Researcher: The target is a response regulatory domain-containing protein from Sphingobacteriaceae.

Target sequence: MSKRILIVEDDYDILCILTDLLNEEGYEVAGLNHTPSITESVWQHKPDLVMLDFLLPGVNGGELCRELKNNATTQPLPVIILSGYPRFIESLGDYGCDGFIAKPFNIDAVMHMVERCLSKRPVLA

Starting minibinder: SRPKLTRRELLEEVMAEIEERFAPHHAEIERVARERGLMELLRYANELFRELLKELMPEKERANQ

Computed backbone of the complex, before any changes:
């Protein structure tokens, strides 16, 4: 079974690039330009990992991450945040994400981060 | 005139060129942070990235044909 990745990114070109790269590596990718409810999107797509752009129209991707991490059902789900300046986001507070990817991104760094996050999934009791 | 690149090599080249073009803007980006706050810095950097990608990707794809 291929691992499933949910990406929320409002820029079509960036979403297509990430989708192409991850599909080529054997992942199944669901891409959304926006989501009115991140928990509903997770329920619908059943991902093994979520990628969130930090800057989304009308919503802060860090707050979406915090929402997932504050919900017992979704808390174990790895979340990666994409940002132009990850260091500044870390200084704003702890959103609870499992990793950051800088924009512009290094493709090897993206793949390494995804693999690392997926390898850390909790074992169900 | 350039050698044909795989999709991944093309994207790596695009990202490297964007990083190069980003470098002269670091001082302006820092000024935006001081004057307008961190959220405006993030918006400025994000828009710059999107504009460079929109400019460079078609050029690189065309050159790779």
């Amino acid at each position: 079974m291929s691992k499933r990745i949910l990406i929320v990114e409002d820029d079509y070109d960036i979403l297509c690039i990430l989708t192409d790269l991850l599909n080529e590596e054997g992942y199944e990718v669901a891409g959304l330009n926006h989501t009115p409810s991140i928990t509903e999107s997770v329920w619908q797509h059943k991902p093994d990992l979520v990628m969130l752009d930090f800057l989304l129209p009308g919503v802060n991707g860090g707050e979406l991450c915090r929402e997932l991490k504050n919900n017992a059902t979704t808390q174990p789900l790895p979340v990666i945040i994409l940002s132009g300046y990850p260091r500044f986001i870390e200084s704003l507070g702890d959103y609870g994400c499992d990793g950051f990817i800088a924009k512009p991104f290094n493709i090897d760094a993206v793949m390494h981060m995804v693999e690392r996050c997926l390898s850390k999934r909790p074992v169900l009791a | 005139s350039r050698p044909k690149l795989t999709r991944r090599e093309l994207l790596e080249e695009v990202m490297a060129e964007i990083e190069e073009r980003f470098a002269p803007h670091h001082a302006e980006i820092e000024r935006v942070a001081r004057e307008r706050g961190l959220m405006e810095l993030l918006r400025y950097a994000n828009e710059l990235f999107r504009e460079l990608l929109k400019e460079l990707m078609p050029e690189k794809e065309r050159a790779n044909q």

All structures and binding outcomes here come from computation, not measurement.

Judge the binder's M15I/F49E/R50N variant: does predicted binding drop?

Modeller: Yes, it is predicted to drop sharply. In the starting binder, M15 rests on target F105, F49 lies against target I14, K103 and P104, and R50 forms salt bridges with target E9, D10, D11 and D53. The variant cannot be placed reliably, so its contacts are unknown. Losing an aromatic ring and adding negative charge near an acidic patch could both hurt. The start remains the running best.

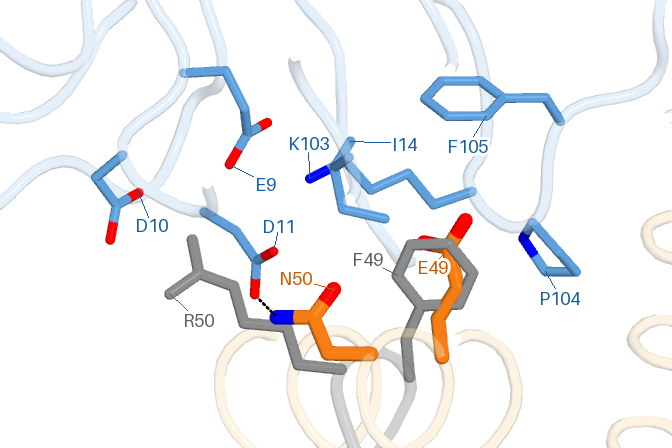
Binder mutations R50N and F49E near target E9, D10, D11, I14 and K103, with old side chains gray, new ones orange and target residues blue. Only one of the repeated predictions is pictured each time, with dashes for its possible hydrogen bonds; the discussion ignores those that don't recur across predictions.

Researcher: Does L41G make the association less stable?

Modeller: No, the modelled association becomes far more stable. Binder L41 lay against target Y85 and F88, whereas glycine only grazes F88. Binder H26 and I29 gain packing on target Y85 and F88 respectively, and binder E30 gains a hydrogen bond to that tyrosine, though binder L42 loses target L55. Removing the leucine from helix 2 may let helix 1 settle against the two rings. This candidate becomes the running best.

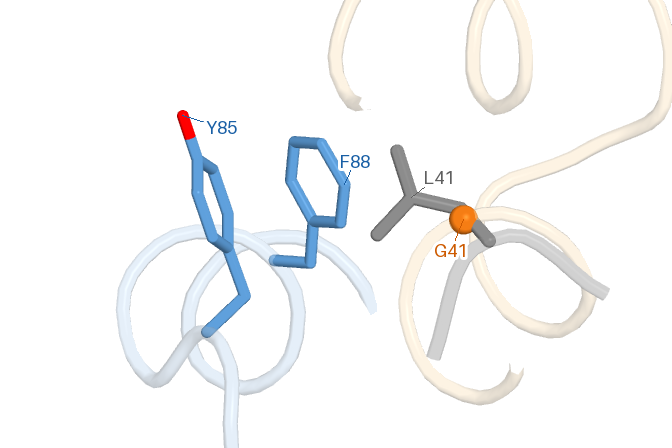
Binder mutation L41G beside target Y85 and F88.

Researcher: Would adding H26Q/L38E/M57L strengthen the grip?

Modeller: No, predicted binding stays roughly where it was. Binder Q26 loses histidine's hydrogen bond to target Y85, and L57 only brushes target D13 and I17, where methionine packed on I17. Binder E38 keeps leucine's contacts with target F88 and L92 and hydrogen-bonds to S91, which may compensate. None is carried forward.

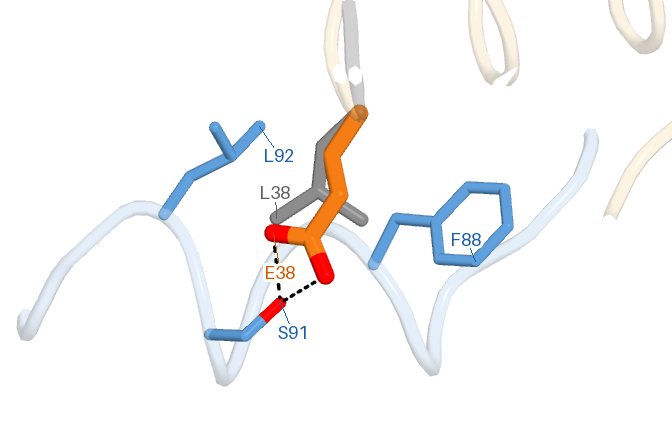
Binder mutation L38E among target F88, S91 and L92.

Researcher: Judge L11V/M57L: does binding drop?

Modeller: No, it climbs in the prediction. The shorter binder V11 keeps target I17 and trades L21 for I107, staying on a hydrophobic patch. Binder residue 57 moves from target I17 to D13, and binder L53 from target I17 to I14. Binder E12 also no longer sits near target D108, perhaps easing repulsion. Neither mutation is tested alone, and both join the running best.

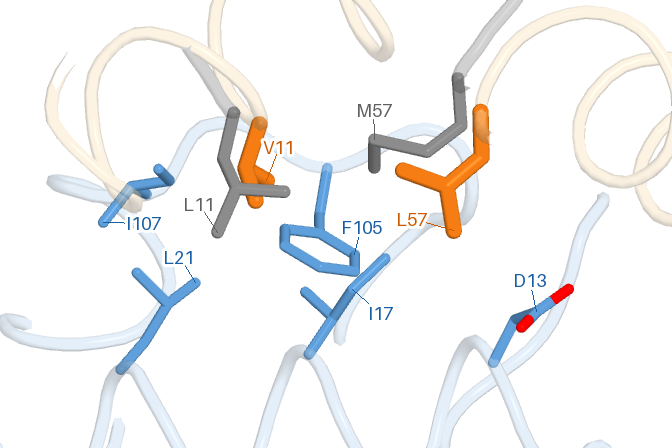
Binder mutations L11V/M57L with target D13, I17, L21 and I107.

Researcher: Does E12Q/E19A destabilize the association?

Modeller: No, computed stability is about the same. Binder Q12 still leans on target I107 and adds a hydrogen bond to its backbone, while A19 gives up most of glutamate's contact with target P104. These small changes may cancel, or matter little. The running best is unchanged.

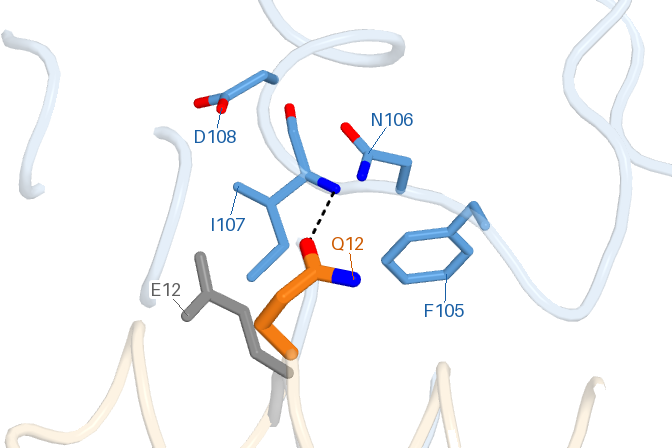
Binder mutation E12Q near target I107 and D108.

Researcher: Would L38Y/L42W/F49E tighten the binder's hold?

Modeller: No, it greatly weakens the predicted grip. Binder L42 sat in a pocket of target F54, Y85, F88 and I89. Tryptophan keeps those, reaches target L92, and hydrogen-bonds to S83 and the Y85 backbone. Binder Y38 loses target L92, and binder E49 gains a salt bridge to target K103 but loses I14. The added bonds may not repay crowding the pocket or putting a charge where a ring was packed. The candidate is set aside.

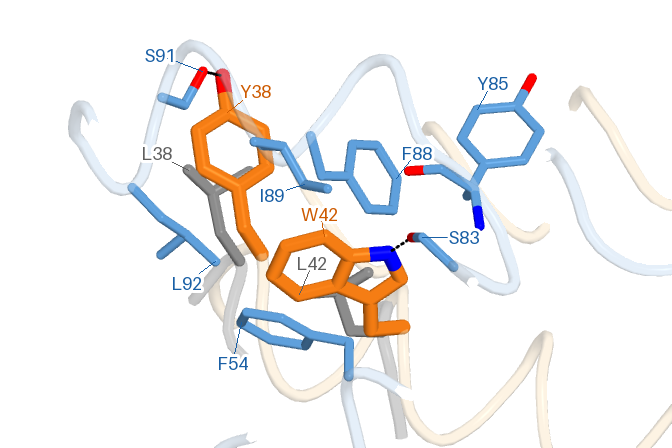
Binder mutations L42W and L38Y among target F54, Y85, F88, I89 and L92.

Researcher: Judge R8K/H26N/N46K: does binding fall?

Modeller: Yes, predicted binding falls steeply, and no dependable arrangement emerges. Previously, binder R8 paired with target D108 and lay across L21 and I107, binder H26 hydrogen-bonded to target Y85, and binder N46 touched target L55. The mutations could disturb all these sites, but without new contacts the cause stays open. The running best stands.

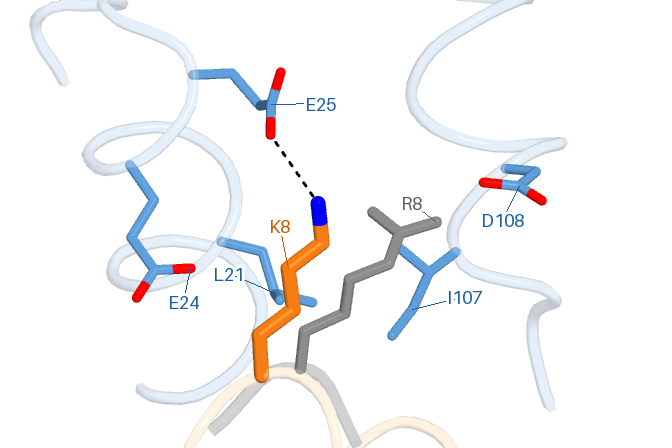
Binder mutation R8K near target L21, E25, I107 and D108.

Researcher: Does E19Y/L42T/R50Y make the complex less stable?

Modeller: No, modelled stability hardly changes. Binder Y19 keeps target P104, while the small T42 retains only target F54 in the pocket. Binder Y50 exchanges arginine's salt bridges for hydrogen bonds to target E9 and K103 and packing on D11 and I14. Binder K54 now pairs with target D11 and D13. Gains there may offset the emptier pocket. Nothing is kept.

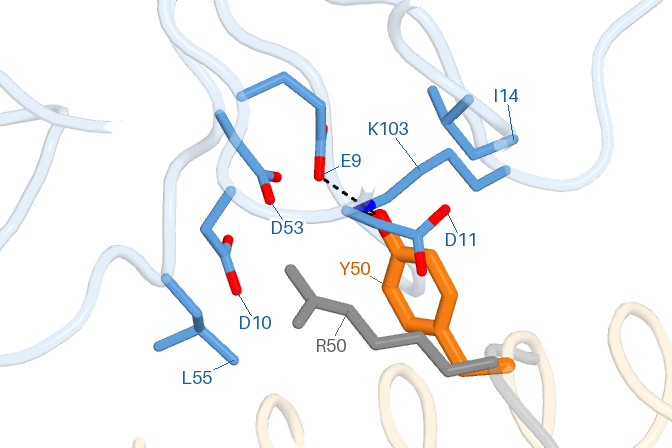
Binder mutation R50Y with target E9, D11, I14 and K103.

Researcher: Would E12D/L42Y strengthen the grip?

Modeller: No, the predicted grip weakens. Binder D12 keeps target I107 and bonds to its backbone, as glutamine did. Binder Y42 gains target L55, S83 and G84, with a hydrogen bond to the G84 backbone, but loses F88. A large ring with a polar tip may suit this pocket less than leucine, though the two mutations are not separated. Both are left behind.

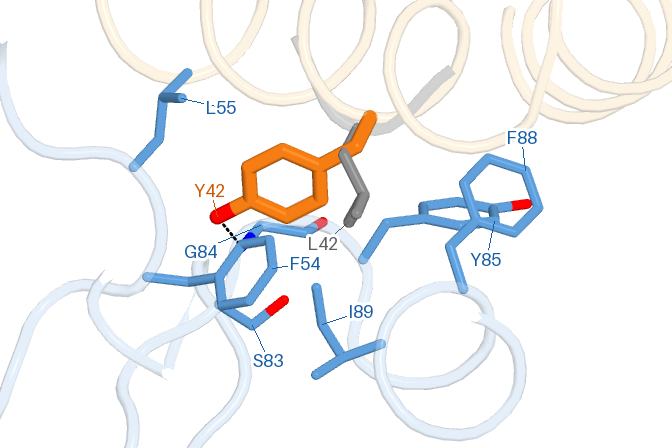
Binder mutation L42Y among target F54, L55, G84, Y85 and F88.

Researcher: Judge H26L/L42F/F49M: does binding drop?

Modeller: Yes, computed binding drops. Binder L26 touches target Y85 but cannot make histidine's hydrogen bond, and M49 loses target I14. Binder F42 keeps the pocket contacts and adds target L92, yet binder F22 and A45 come away from target Y85. The extra bulk may displace its neighbours, although any of the mutations could contribute. The running best stays.

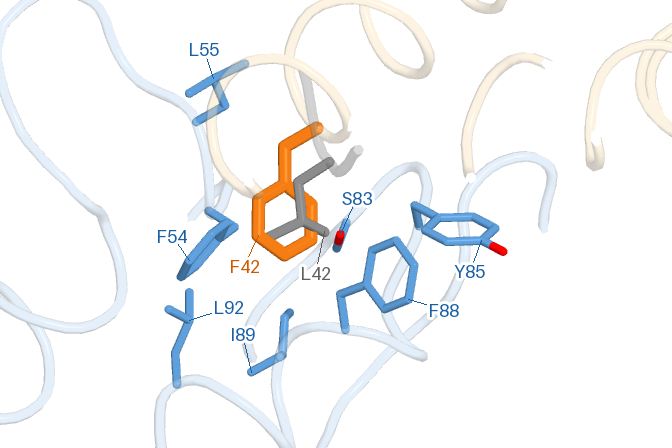
Binder mutation L42F among target F54, Y85, F88, I89 and L92.

Researcher: Does E19A/F22M/R50L make the association less stable?

Modeller: No, it is predicted to become more stable. Binder A19 and M22 only skim target P104, whereas E19 packed there and F22 met target Y85. Binder R50 had salt bridges to target E9, D10 and D53, but also sat near the positive K103. Leucine instead rests on target D11 and I14, and binder K54 pairs with target D11 and D13, as in the R50Y candidate. Nonpolar packing, less repulsion and relocated salt bridges plausibly outweigh the losses. The three mutations enter the running best as a group.

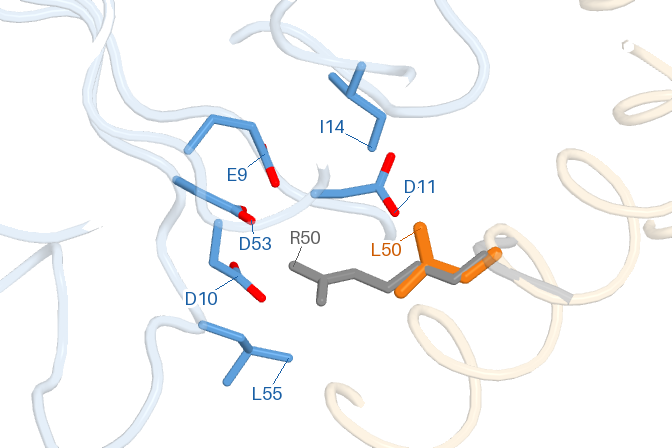
Binder mutation R50L near target E9, D10, D11, I14 and D53.

Researcher: Would K54R strengthen the hold?

Modeller: No, expected binding stays about level. Binder K54 bridged target D11 and D13, while arginine pairs only with D11. Keeping a positive charge here may matter more than the exact pairing. Lysine stays.

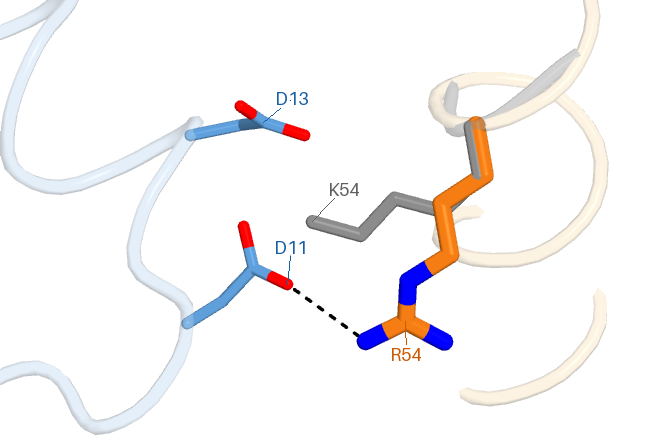
Binder mutation K54R beside target D11 and D13.

Researcher: Judge I18K/I29V/M39L: does binding decline?

Modeller: Yes, predicted binding declines greatly. Binder K18 keeps isoleucine's contact with target P104 and adds salt bridges to D11 and D13. Binder V29 still meets target Y85 and F88, but L39 loses target F54 and nearly leaves L92. Binder R8, E12 and R43 also lose their packing on target L21, I107 and L55 respectively. The new charge may pull the binder away from its hydrophobic contacts, though its role is not isolated. None is adopted.

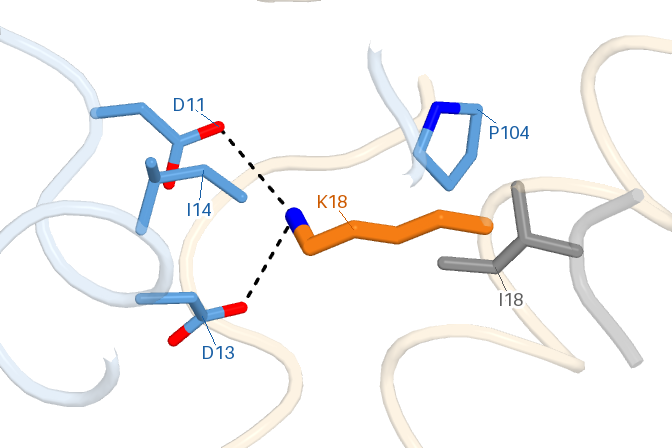
Binder mutation I18K with target D11, D13, I14 and P104.

Researcher: Does H26F/L38V destabilize the complex?

Modeller: No, predicted stability is much the same. Binder F26 replaces the hydrogen bond to target Y85 with packing, suggesting that the bond is dispensable. Binder V38 loses target S91 but keeps the hydrophobic F88 and L92. The running best is retained.

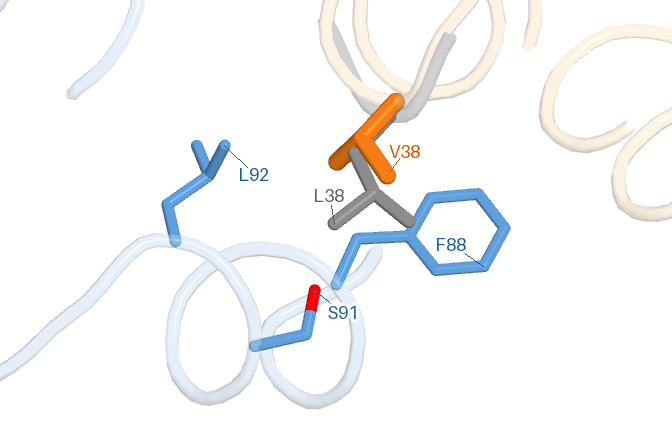
Binder mutation L38V beside target F88, S91 and L92.

Researcher: Would I18V/I29T/L53E improve the grip?

Modeller: No, the modelled grip is far weaker. Binder V18 keeps target P104, while T29 keeps target F88 but loses Y85. Binder E53 touches target I14 as leucine did, but brings a negative charge near D11 and D13, and binder K54 loses its bridge to target D13. Repulsion and thinner packing are both likely contributors. The candidate is dropped.

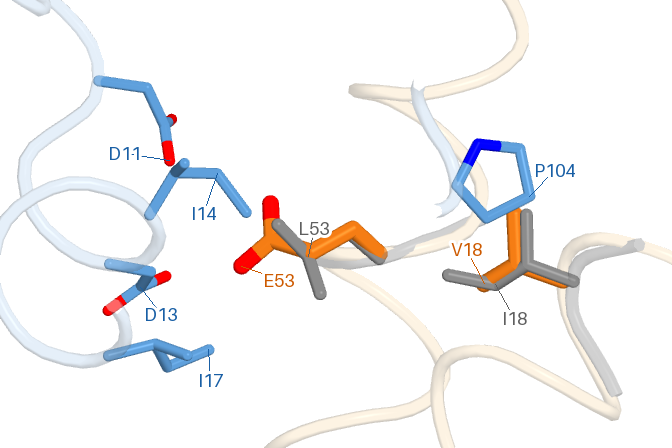
Binder mutations L53E and I18V near target D11, D13, I14 and P104.

Researcher: Judge S1G/A33R/L38V: does binding drop?

Modeller: No, it holds steady in the prediction. Binder position 1 has no lasting target contact either way, R33 touches target F88 as alanine did, and binder V38 again keeps target F88 and L92 without S91. These positions seem to tolerate such changes, and the running best is unchanged.

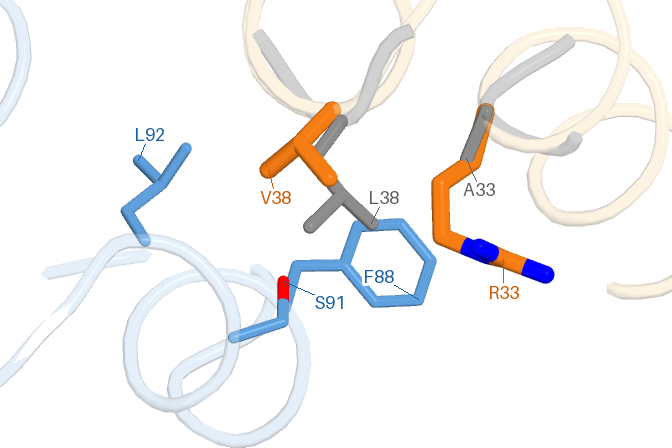
Binder mutations L38V and A33R with target F88, S91 and L92.

Researcher: Which candidate ranks highest overall?

Modeller: The one carrying L11V/E19A/F22M/L41G/R50L/M57L, which is predicted to bind far better than the start.

Its sequence: SRPKLTRRELVEEVMAEIAERMAPHHAEIERVARERGLMEGLRYANELFLELLKELLPEKERANQ

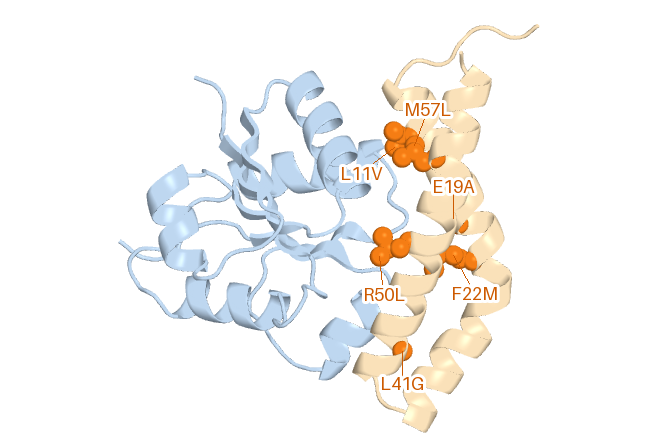
The whole final complex, with the target pale blue, the binder pale orange and side chains that differ from the start as orange spheres.

Researcher: What does this target want from a binder?

Modeller: The predictions favor well-fitted hydrophobic side chains, with positive charges facing the target's acids. On binder helix 1, V11, M15 and I18 cover target I17, I107, F105 and P104, while binder R7 and R8 pair with target D20 and D108.

Around target F54, Y85, F88 and L92, they favor nonpolar binder residues at 29, 38, 39 and 42, with binder H26 and E30 hydrogen-bonding to the tyrosine. Glycine at binder 41 is the only gain traced to a single mutation, apparently by making room. At target I14, they favor binder F49, L50 and L53, with a positive residue at 54 facing target D11 and D13.

The warnings come from combined mutations, so they are less certain. The predictions disfavor aromatic bulk at binder 42, replacing the phenylalanine at 49, an acid at 53 and lysine at 18. Extra hydrogen bonds or salt bridges do not ensure better predicted binding when hydrophobic packing is lost along the way.